# Substitutions in a nanobody against a RelE/ParE family toxin

The target is a RelE/ParE family toxin from a type II toxin-antitoxin system of Dysgonomonas. Its site is mostly helical, with a strand alongside, and mixes aromatic and aliphatic side chains with polar, often acidic, ones.

Target sequence: MKVVYHRNVAEYLNELVDILYDKEYFGFKEFAYDYVDWIFEQIELSIHRKVKKQAPRHFEKYSQGLSYVVYKRNSNTSWYVFFLKQEDTYLIFYIGNNHNCAQYF

Starting nanobody: QVKLQESGGGLVQPGESLTLSCAVSVRLLYLISMGWYRQAPGKQREMVASIDTVGTTTYLDSVKGRFTVSRDNTKNTVKLQMNSLKPEDTAIYYCNAEQLTSGKIYDYWGQGTQVTVSS

Co-folded model of the target and the binder:
């Protein structure tokens, strides 16, 4: 299994790290990276075992035919991962949390 | 802040091989491009090889077929395999990375590692 990330993912997660650091949730930026890294660990560990669902039309702006999975971090936070799968390769086009994504479901 | 640390430089004979490694302080998926530049004495810094988020590589014409750039996401490293080394490959080699955030691209550089190919 191979997981590849589109630059949209890099941009979004860098913005999230900056927000978490700027809001002083973490005293050092490395801790903000640790918080965000959990998402990548879950994807690489388990995306092949999750039941994929068709992404709502709103997300077609990133690519046509996207599937998605959801990772619940805690009672208030869920992460939505949008991807295409071809053979044994998962191409991740976008990652968002429930505040960015839930309204479109 | 993204920090880059090169290693693997040294003195070699013509025709020998050398592997450069660049350790990165964050997971590589936070970076949109990584690569290697080199600077010989009295010359401008030049791009040698780059690799993007999806594995697409670009090479300087004079190193194509001899050098290979690769990334290892589990070790947070980028490597440059240099085969069939020539005296003209003698330079300081720098690791470079580009970070995209909020529509802006930020460049990060290592301190460099010396590669010397004896004549």
């Amino acid at each position: 299994m191979k997981v590849v990330y589109h630059r949209n993912v890099a941009e979004y997660l860098n913005e999230l790290v900056d927000i978490l650091y700027d809001k002083e949730y973490f005293g050092f930026k490395e801790f903000a990276y640790d918080y965000v890294d959990w998402i990548f660990e879950q994807i690489e560990l388990s995306i092949h075992r999750k039941v994929k669902k068709q992404a709502p039309r709103h997300f077609e702006k990133y690519s046509q035919g996207l599937s998605y999975v959801v990772y619940k971090r805690n009672s208030n936070t869920s992460w939505y991962v949008f991807f295409l799968k071809q053979e044994d390769t998962y191409l991740i086009f976008y990652i968002g949390n429930n505040h960015n994504c839930a309204q479109y479901f | 802040q993204v920090k880059l640390q090169e290693s693997g430089g040294g003195l070699v004979q013509p025709g020998e091989s050398l592997t450069l490694s660049c350790a990165v302080s964050v997971r590589l998926l936070y970076l949109i491009s990584m690569g290697w530049y080199r600077q010989a004495p009295g010359k401008q810094r030049e791009m040698v090889a780059s690799i993007d988020t999806v594995g697409t590589t670009t090479y300087l014409d004079s190193v194509k077929g001899r050098f290979t750039v690769s990334r290892d996401n589990t070790k947070n490293t980028v490597k440059l395999q240099m085969n069939s080394l020539k005296p003209e490959d003698t330079a300081i080699y720098y690791c470079n990375a580009e970070q995209l955030t909020s529509g802006k691209i930020y460049d990060y550089w290592g301190q460099g590692t010396q590669v010397t190919v004896s004549s």

All structures and binding outcomes here are predictions, with no experimental support. Residues are numbered sequentially along each chain, not by an antibody scheme. Each step modifies the template, meaning the best design so far, and is compared with it.

## Step 1: L100H

The binder's Leu100, in CDR3, rests against target Glu11 and hydrogen bonds through its backbone to Asn14. With L100H, the binder is predicted to bind less tightly.

His100 keeps these contacts and adds a hydrogen bond to Glu11, but binder Gly103 loses its backbone bond to that glutamate. The exchange may be unfavorable in this loop, and the starting design remains the template.

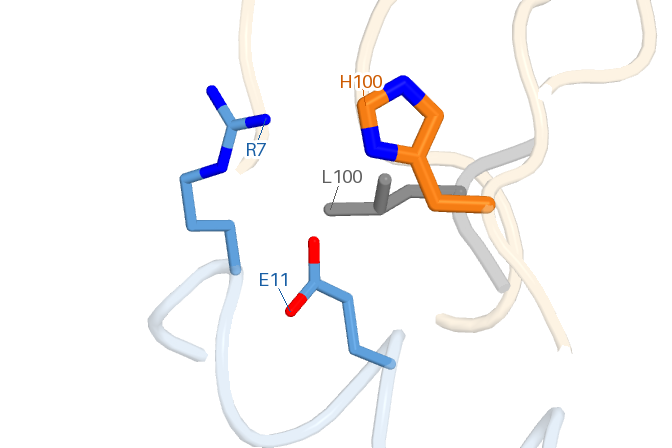
L100H beside target Arg7 and Glu11, with the old side chain gray, the new one orange and target residues blue. Here and below, any dashes link polar atoms that lie close in one sampled model; the description keeps to bonds found in a majority of the models.

## Step 2: G55Y

Binder Gly55, in CDR2, has no consistent contact with the target. If G55Y is introduced, binding is expected to improve.

Tyr55 lies against target Lys2 and Val4, probably extending the interface along the strand where glycine has no side chain to offer. G55Y enters the template.

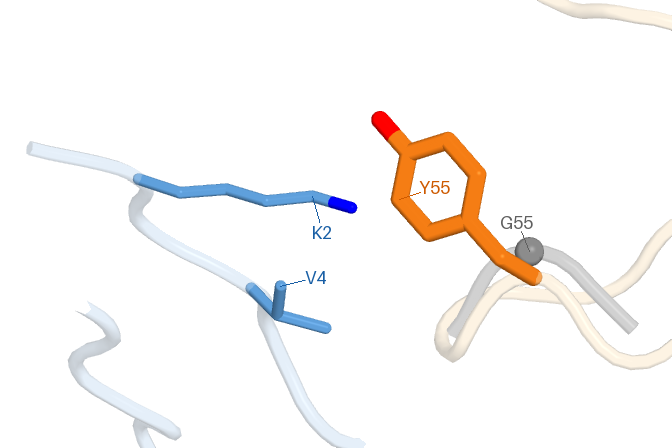
G55Y with target Lys2 and Val4.

## Step 3: T53D

Binder Thr53, in CDR2, hydrogen bonds to the backbone of target Tyr5 and leans on Arg7. For T53D, predicted binding deteriorates sharply relative to the template.

No reliable binding arrangement emerges. Aspartate might seem a natural partner for arginine, but it cannot donate a hydrogen bond as threonine does, which may matter more here. Thr53 stays.

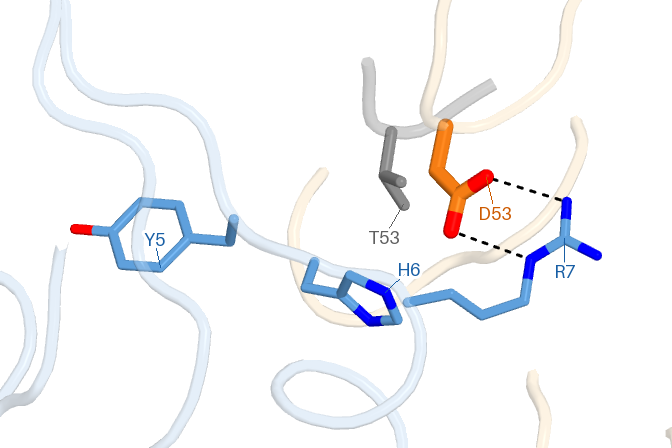
T53D with target Tyr5, His6 and Arg7.

## Step 4: T101V + K104G + I105T

In the binder's CDR3, Thr101 hydrogen bonds to target Asp18, while Lys104 and Ile105 have no lasting target partners. With T101V + K104G + I105T, the binder is predicted to bind far less tightly.

Its placement becomes uncertain. Valine lacks threonine's hydroxyl and glycine can loosen a loop, but the individual effects cannot be separated. The template is unchanged.

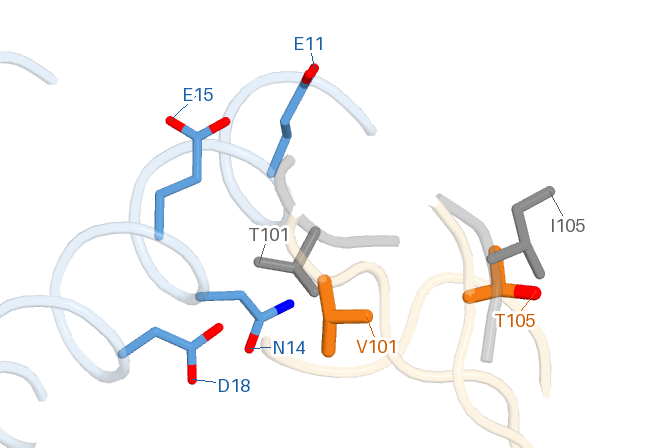
T101V and I105T with target Glu11, Asn14, Glu15 and Asp18.

## Step 5: L29Y + Y30R

In CDR1, binder Leu29 touches target Tyr5 and Phe40. Binder Tyr30 nestles among target Leu13, Asn14, Tyr33, Val36 and Phe40, hydrogen bonding to Asp37 and, through its backbone, to Asn14. If L29Y + Y30R is introduced, binding is expected to weaken greatly.

The complex cannot be modelled with confidence. Extra bulk at 29 or a charge among largely nonpolar neighbors at 30 could be responsible. Neither is kept.

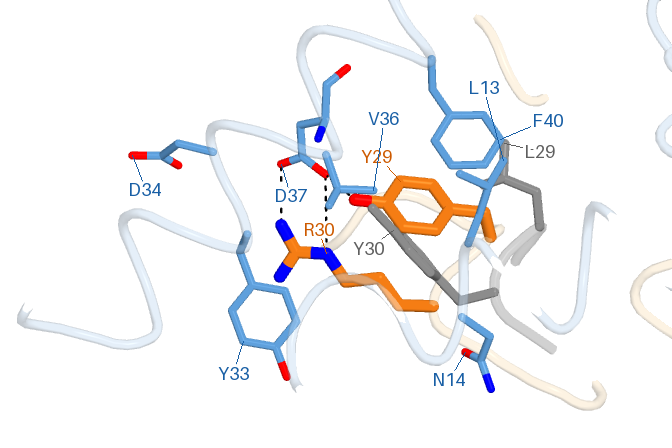
L29Y and Y30R with target residues including Leu13, Tyr33, Asp37 and Phe40.

## Step 6: Y30N + I32K + T101N

Binder Tyr30 lies against the target helices, Ile32 in CDR1 touches target Arg7, and Thr101 bonds to target Asp18. For Y30N + I32K + T101N, computed binding deteriorates severely.

There is no dependable structure to inspect. Asparagine offers less surface than tyrosine, and lysine may be repelled by Arg7, though neither explanation is tested alone. The template stands.

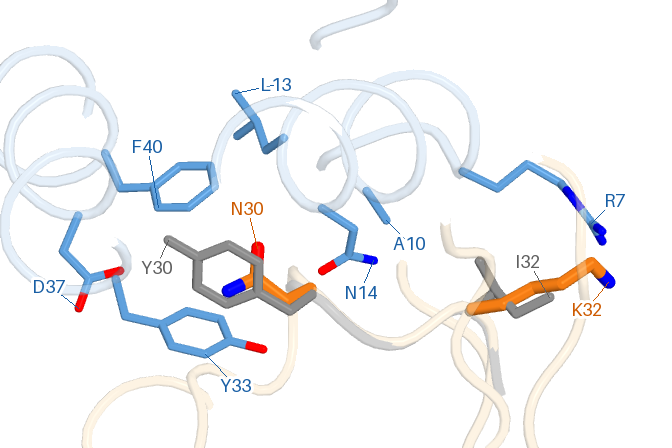
Y30N and I32K laid onto the template's pose, near target Arg7, Asn14, Tyr33 and Phe40.

## Step 7: L29R + Y30F + I32Y

Binder Leu29 and Tyr30 both meet target Phe40, while binder Ile32 meets target Arg7. With L29R + Y30F + I32Y, the binder is predicted to bind much less tightly.

Its position is unresolved. Arginine brings charge to an aromatic patch, phenylalanine lacks the hydroxyl for bonding to target Asp37, and tyrosine enlarges position 32. Any of these could contribute, and all are discarded.

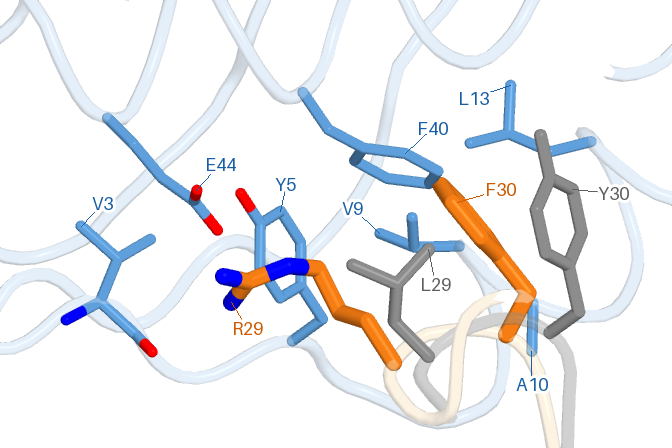
L29R and Y30F superimposed on the template's pose, near target Tyr5, Leu13, Phe40 and Glu44.

## Step 8: Y30H

Binder Tyr30 combines broad packing against the helices with a hydrogen bond to target Asp37. If Y30H is introduced, binding is expected to weaken greatly.

No trustworthy placement results. The smaller ring may cover the site less well in this template, but there are no reliable contacts to confirm that. The template keeps Tyr30.

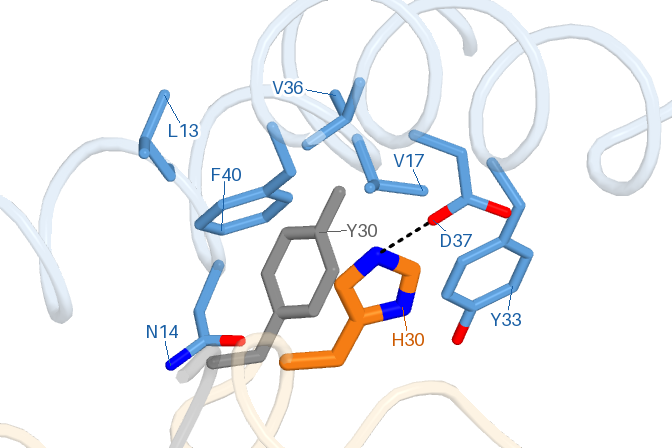
Y30H with target residues including Leu13, Asn14, Tyr33, Asp37 and Phe40.

## Step 9: V26A + L29F + L100V

Binder Val26, in CDR1, touches target Tyr33; Leu29 touches target Tyr5 and Phe40; and Leu100 engages target Glu11 and Asn14. For V26A + L29F + L100V, predicted binding falls far below that of the template.

The binder shifts. Val100 still reaches Glu11, but Ala26 and Phe29 make no stable contacts, and binder Tyr30 loses hold of Asn14. Altered side-chain sizes may unseat CDR1. The set is dropped.

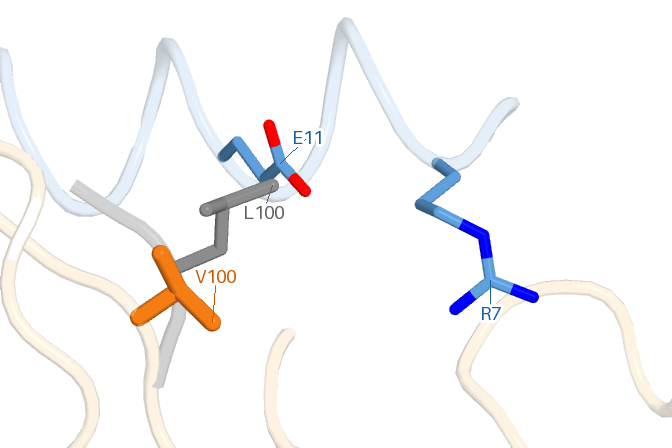
L100V with target Arg7 and Glu11.

## Step 10: R27L + L31F

In CDR1, binder Arg27 lies against target Asp37, and binder Leu31 only grazes target Ala10. With R27L + L31F, the binder is predicted to bind far less tightly.

The model gives no convincing complex. Removing a positive charge beside an acidic surface could hurt, as could crowding from phenylalanine. Neither substitution is retained.

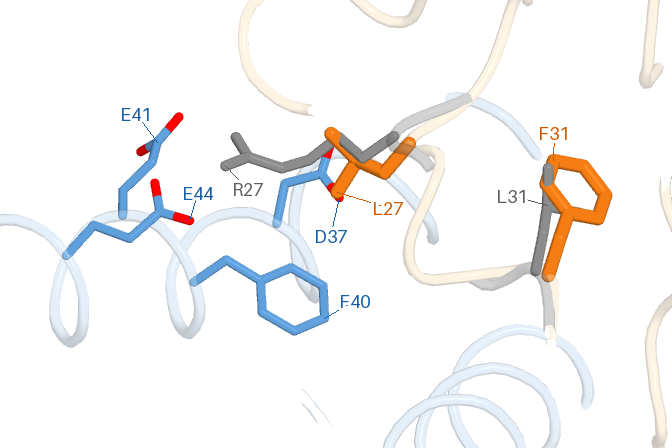
R27L and L31F laid onto the template's pose, with target Asp37, Phe40, Glu41 and Glu44.

## Step 11: Y30H + I105T

Binder Tyr30 contacts the helical surface around target Asn14 and Asp37, whereas binder Ile105 has no regular target contact. If Y30H + I105T is introduced, binding is expected to improve.

His30 keeps the backbone bond to Asn14, hydrogen bonds through its side chain to Asn14 and Asp37, and rests on target Tyr33 and Phe40. Binder Tyr55 loses its contact with target Lys2.

Comparison with step 8 shows that I105T changes how histidine fares. Since Thr105 does not engage the target, the contacts do not explain why, although an indirect effect on CDR3 is possible. Both substitutions join G55Y in the template.

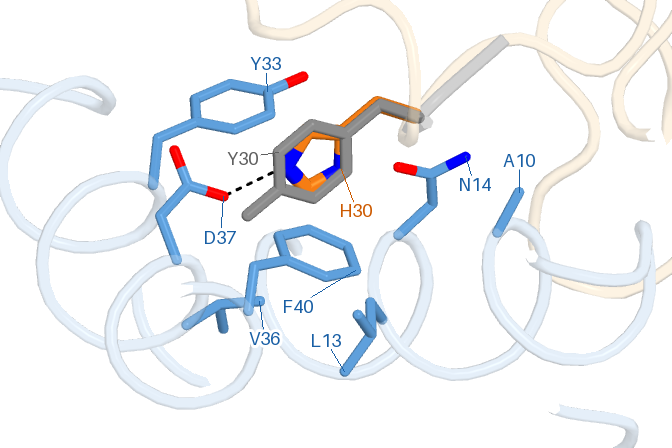
Y30H with target residues including Asn14, Tyr33, Asp37 and Phe40.

## Step 12: L100Y + G103D

In CDR3, binder Leu100 touches target Glu11, and the backbone of binder Gly103 hydrogen bonds to it. For L100Y + G103D, modelled binding deteriorates sharply.

No clear binding mode remains. Aspartate could be repelled by the acidic helix or restrict the loop, and tyrosine may be too large. The template is unchanged.

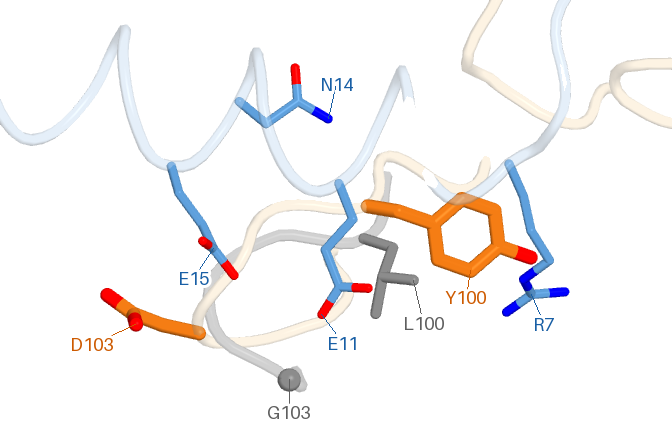
L100Y and G103D overlaid on the template's pose, with target Arg7, Glu11, Asn14 and Glu15.

## Step 13: L29R + T53I + L100F

Binder Leu29 touches target Tyr5 and Phe40, Thr53 bonds to the target backbone at Tyr5, and Leu100 rests on target Glu11. With L29R + T53I + L100F, the binder is predicted to bind much less tightly.

It cannot be placed reliably. Charge at 29, a missing hydroxyl at 53 and bulk at 100 are all plausible causes. None is carried forward.

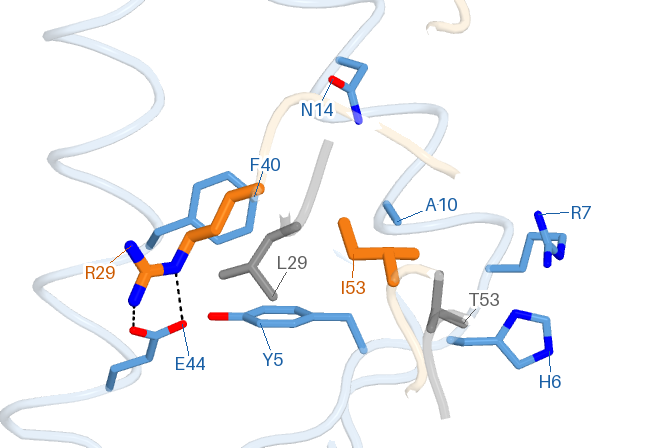
L29R and T53I with target residues including Tyr5, Arg7 and Phe40.

## Step 14: V26A + L29Y + T101G

Binder Val26 and Leu29 cover target Tyr33, Tyr5 and Phe40. Binder Thr101 now touches target Asn14 and hydrogen bonds to Asp18 and the Glu15 backbone. If V26A + L29Y + T101G is introduced, binding is expected to weaken severely.

The resulting arrangement is uncertain. As in steps 5 and 9, a ring at 29 accompanies a large loss, suggesting a poor fit without isolating it. The template stands.

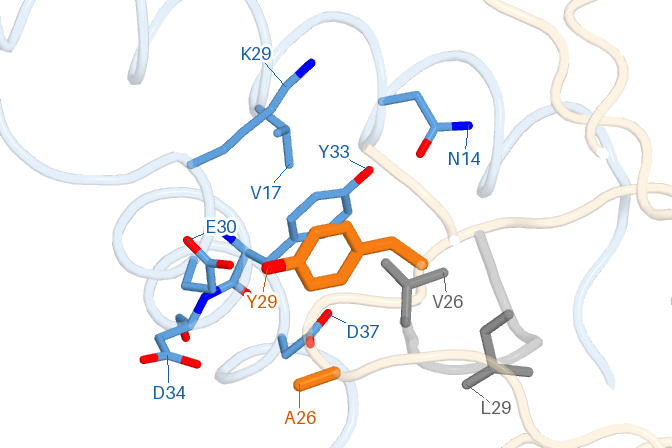
V26A and L29Y laid onto the template's pose, with target residues including Lys29, Tyr33 and Asp37.

## Step 15: H30Y + E98R

Binder His30 hydrogen bonds to target Asn14 and Asp37, while Glu98, in CDR3, has no persistent target contact. For H30Y + E98R, predicted binding deteriorates relative to the template.

Tyr30 recovers its broad packing but lacks histidine's side-chain bond to Asn14. Arg98 finds no target partner, and binder Gln99 loses a hydrogen bond to target Tyr33. Either lost bond could contribute, and the template retains His30 and Glu98.

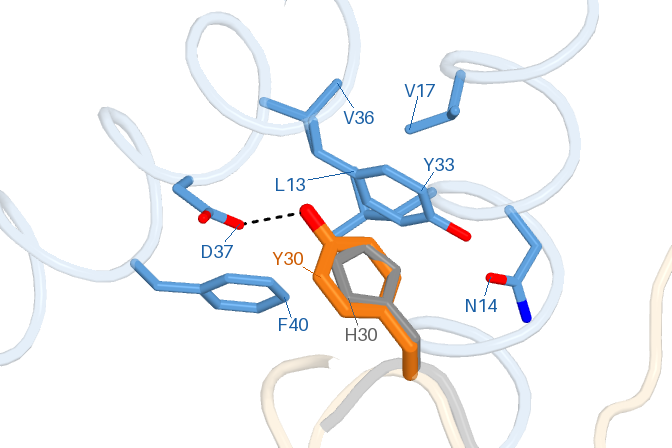
H30Y with target residues including Leu13, Asn14, Tyr33 and Asp37.

## Step 16: R27I + L100R + S102I

Binder Arg27 forms salt bridges with target Asp37 and Glu41. In CDR3, Leu100 touches target Glu11, and the Ser102 backbone bonds to target Glu15. With R27I + L100R + S102I, the binder is predicted to bind far less tightly.

The binder moves, placing Ile27 on target Tyr33 and Ile102 on Glu15. Arg100 keeps only its backbone bond to target Asn14, and binder Leu29 leaves its aromatic partners. Losing the salt bridges may help CDR1 slide. The set is rejected.

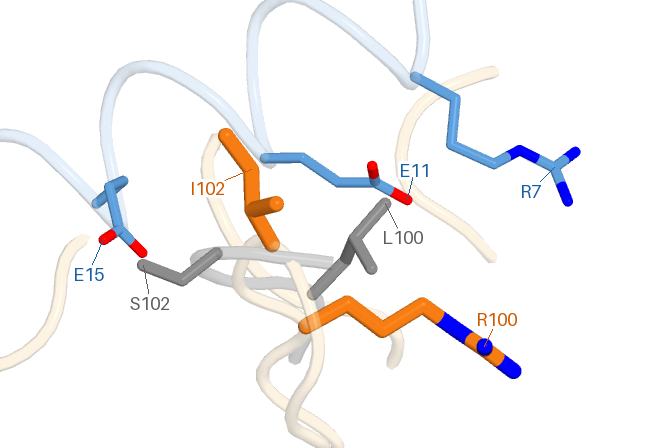
L100R and S102I with target Arg7, Glu11 and Glu15.

## Step 17: L29I + L100H + K104G

Binder Leu29 touches target Tyr5 and Phe40, Leu100 engages target Glu11 and Asn14, and Lys104 has no stable target partner. If L29I + L100H + K104G is introduced, binding is expected to improve.

Ile29 keeps leucine's contacts and also reaches target Leu13. His100 hydrogen bonds to target Arg7 and Glu11 while retaining the backbone bond to Asn14. Binder Ser102 switches from target Glu15 to Asp18, which binder Thr101 releases. Framework Asn73 meets target Phe40, while binder Arg27 loses its salt bridge to target Asp37.

Better nonpolar packing and rearranged CDR3 bonds may together explain the gain. L100H alone is unfavorable in step 1, so its value seems to depend on context. All three substitutions enter the template.

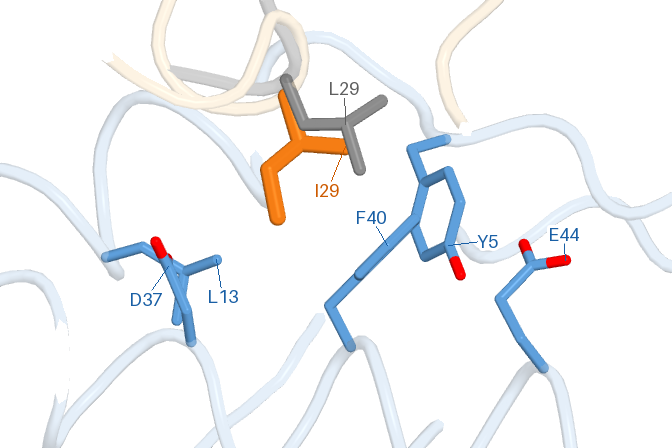
L29I with target Tyr5, Leu13, Asp37, Phe40 and Glu44.

## Step 18: L31S + G103T

Binder Leu31 and Gly103 only brush target Ala10 and Asp18, respectively. For L31S + G103T, computed binding deteriorates greatly.

No credible complex emerges. Such light contacts do not explain the loss, so one or both residues may instead support loop shape. Both substitutions are discarded.

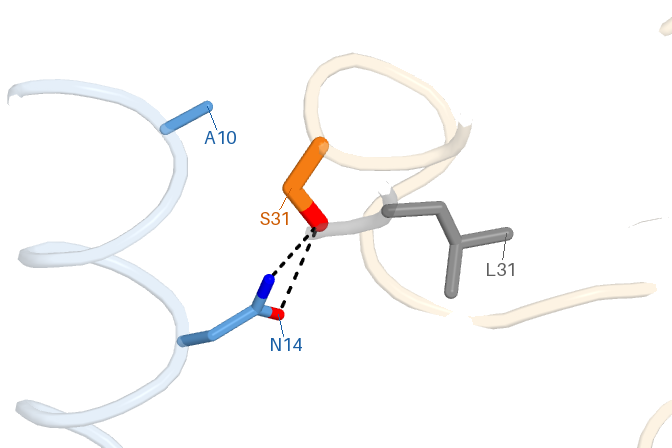
L31S with target Ala10 and Asn14.

## The resulting design

The best design is the template from step 17, carrying L29I + Y30H + G55Y + L100H + K104G + I105T. Its predicted binding is far better than that of the starting nanobody, and its interface is modelled with moderate confidence.

Final sequence: QVKLQESGGGLVQPGESLTLSCAVSVRLIHLISMGWYRQAPGKQREMVASIDTVYTTTYLDSVKGRFTVSRDNTKNTVKLQMNSLKPEDTAIYYCNAEQHTSGGTYDYWGQGTQVTVSS

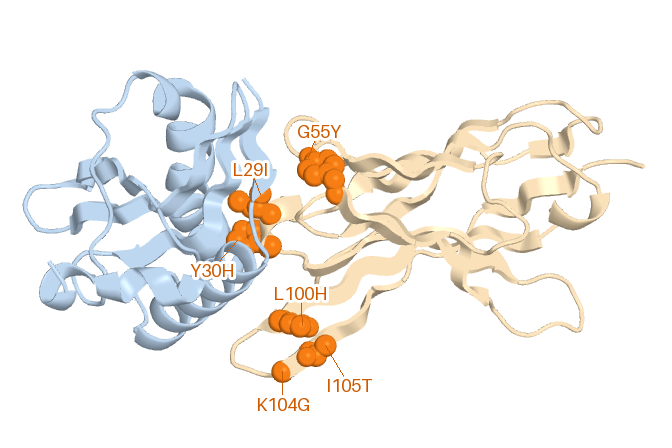
The final complex, with the target pale blue, the binder pale orange and side chains that differ from the start as orange spheres.

## What this target wants from a binder

The predictions favor a CDR1 that matches both the nonpolar and the acidic parts of the helices. That means valine at 26 against target Tyr33, arginine at 27 near target Glu41, and a branched aliphatic residue at 29 against target Tyr5, Leu13 and Phe40. Position 30 suits a ring that can hydrogen bond to target Asp37, with histidine favored only alongside Thr105.

In CDR2, they favor threonine at 53 for bonding to the target backbone and tyrosine at 55 over target Val4, the only gain traced to a lone substitution. In CDR3, the preferred design uses polar Gln99, His100 and Ser102 to engage target Arg7, Glu11, Asn14 and Asp18.

The predictions argue against aspartate at 53. They also disfavor combinations that put an aromatic residue or arginine at 29, make position 27 nonpolar, or replace binder Leu31 or Gly103, although these effects are never isolated. Finally, they show that a substitution that fares poorly alone, such as Y30H or L100H, can belong to a better combination.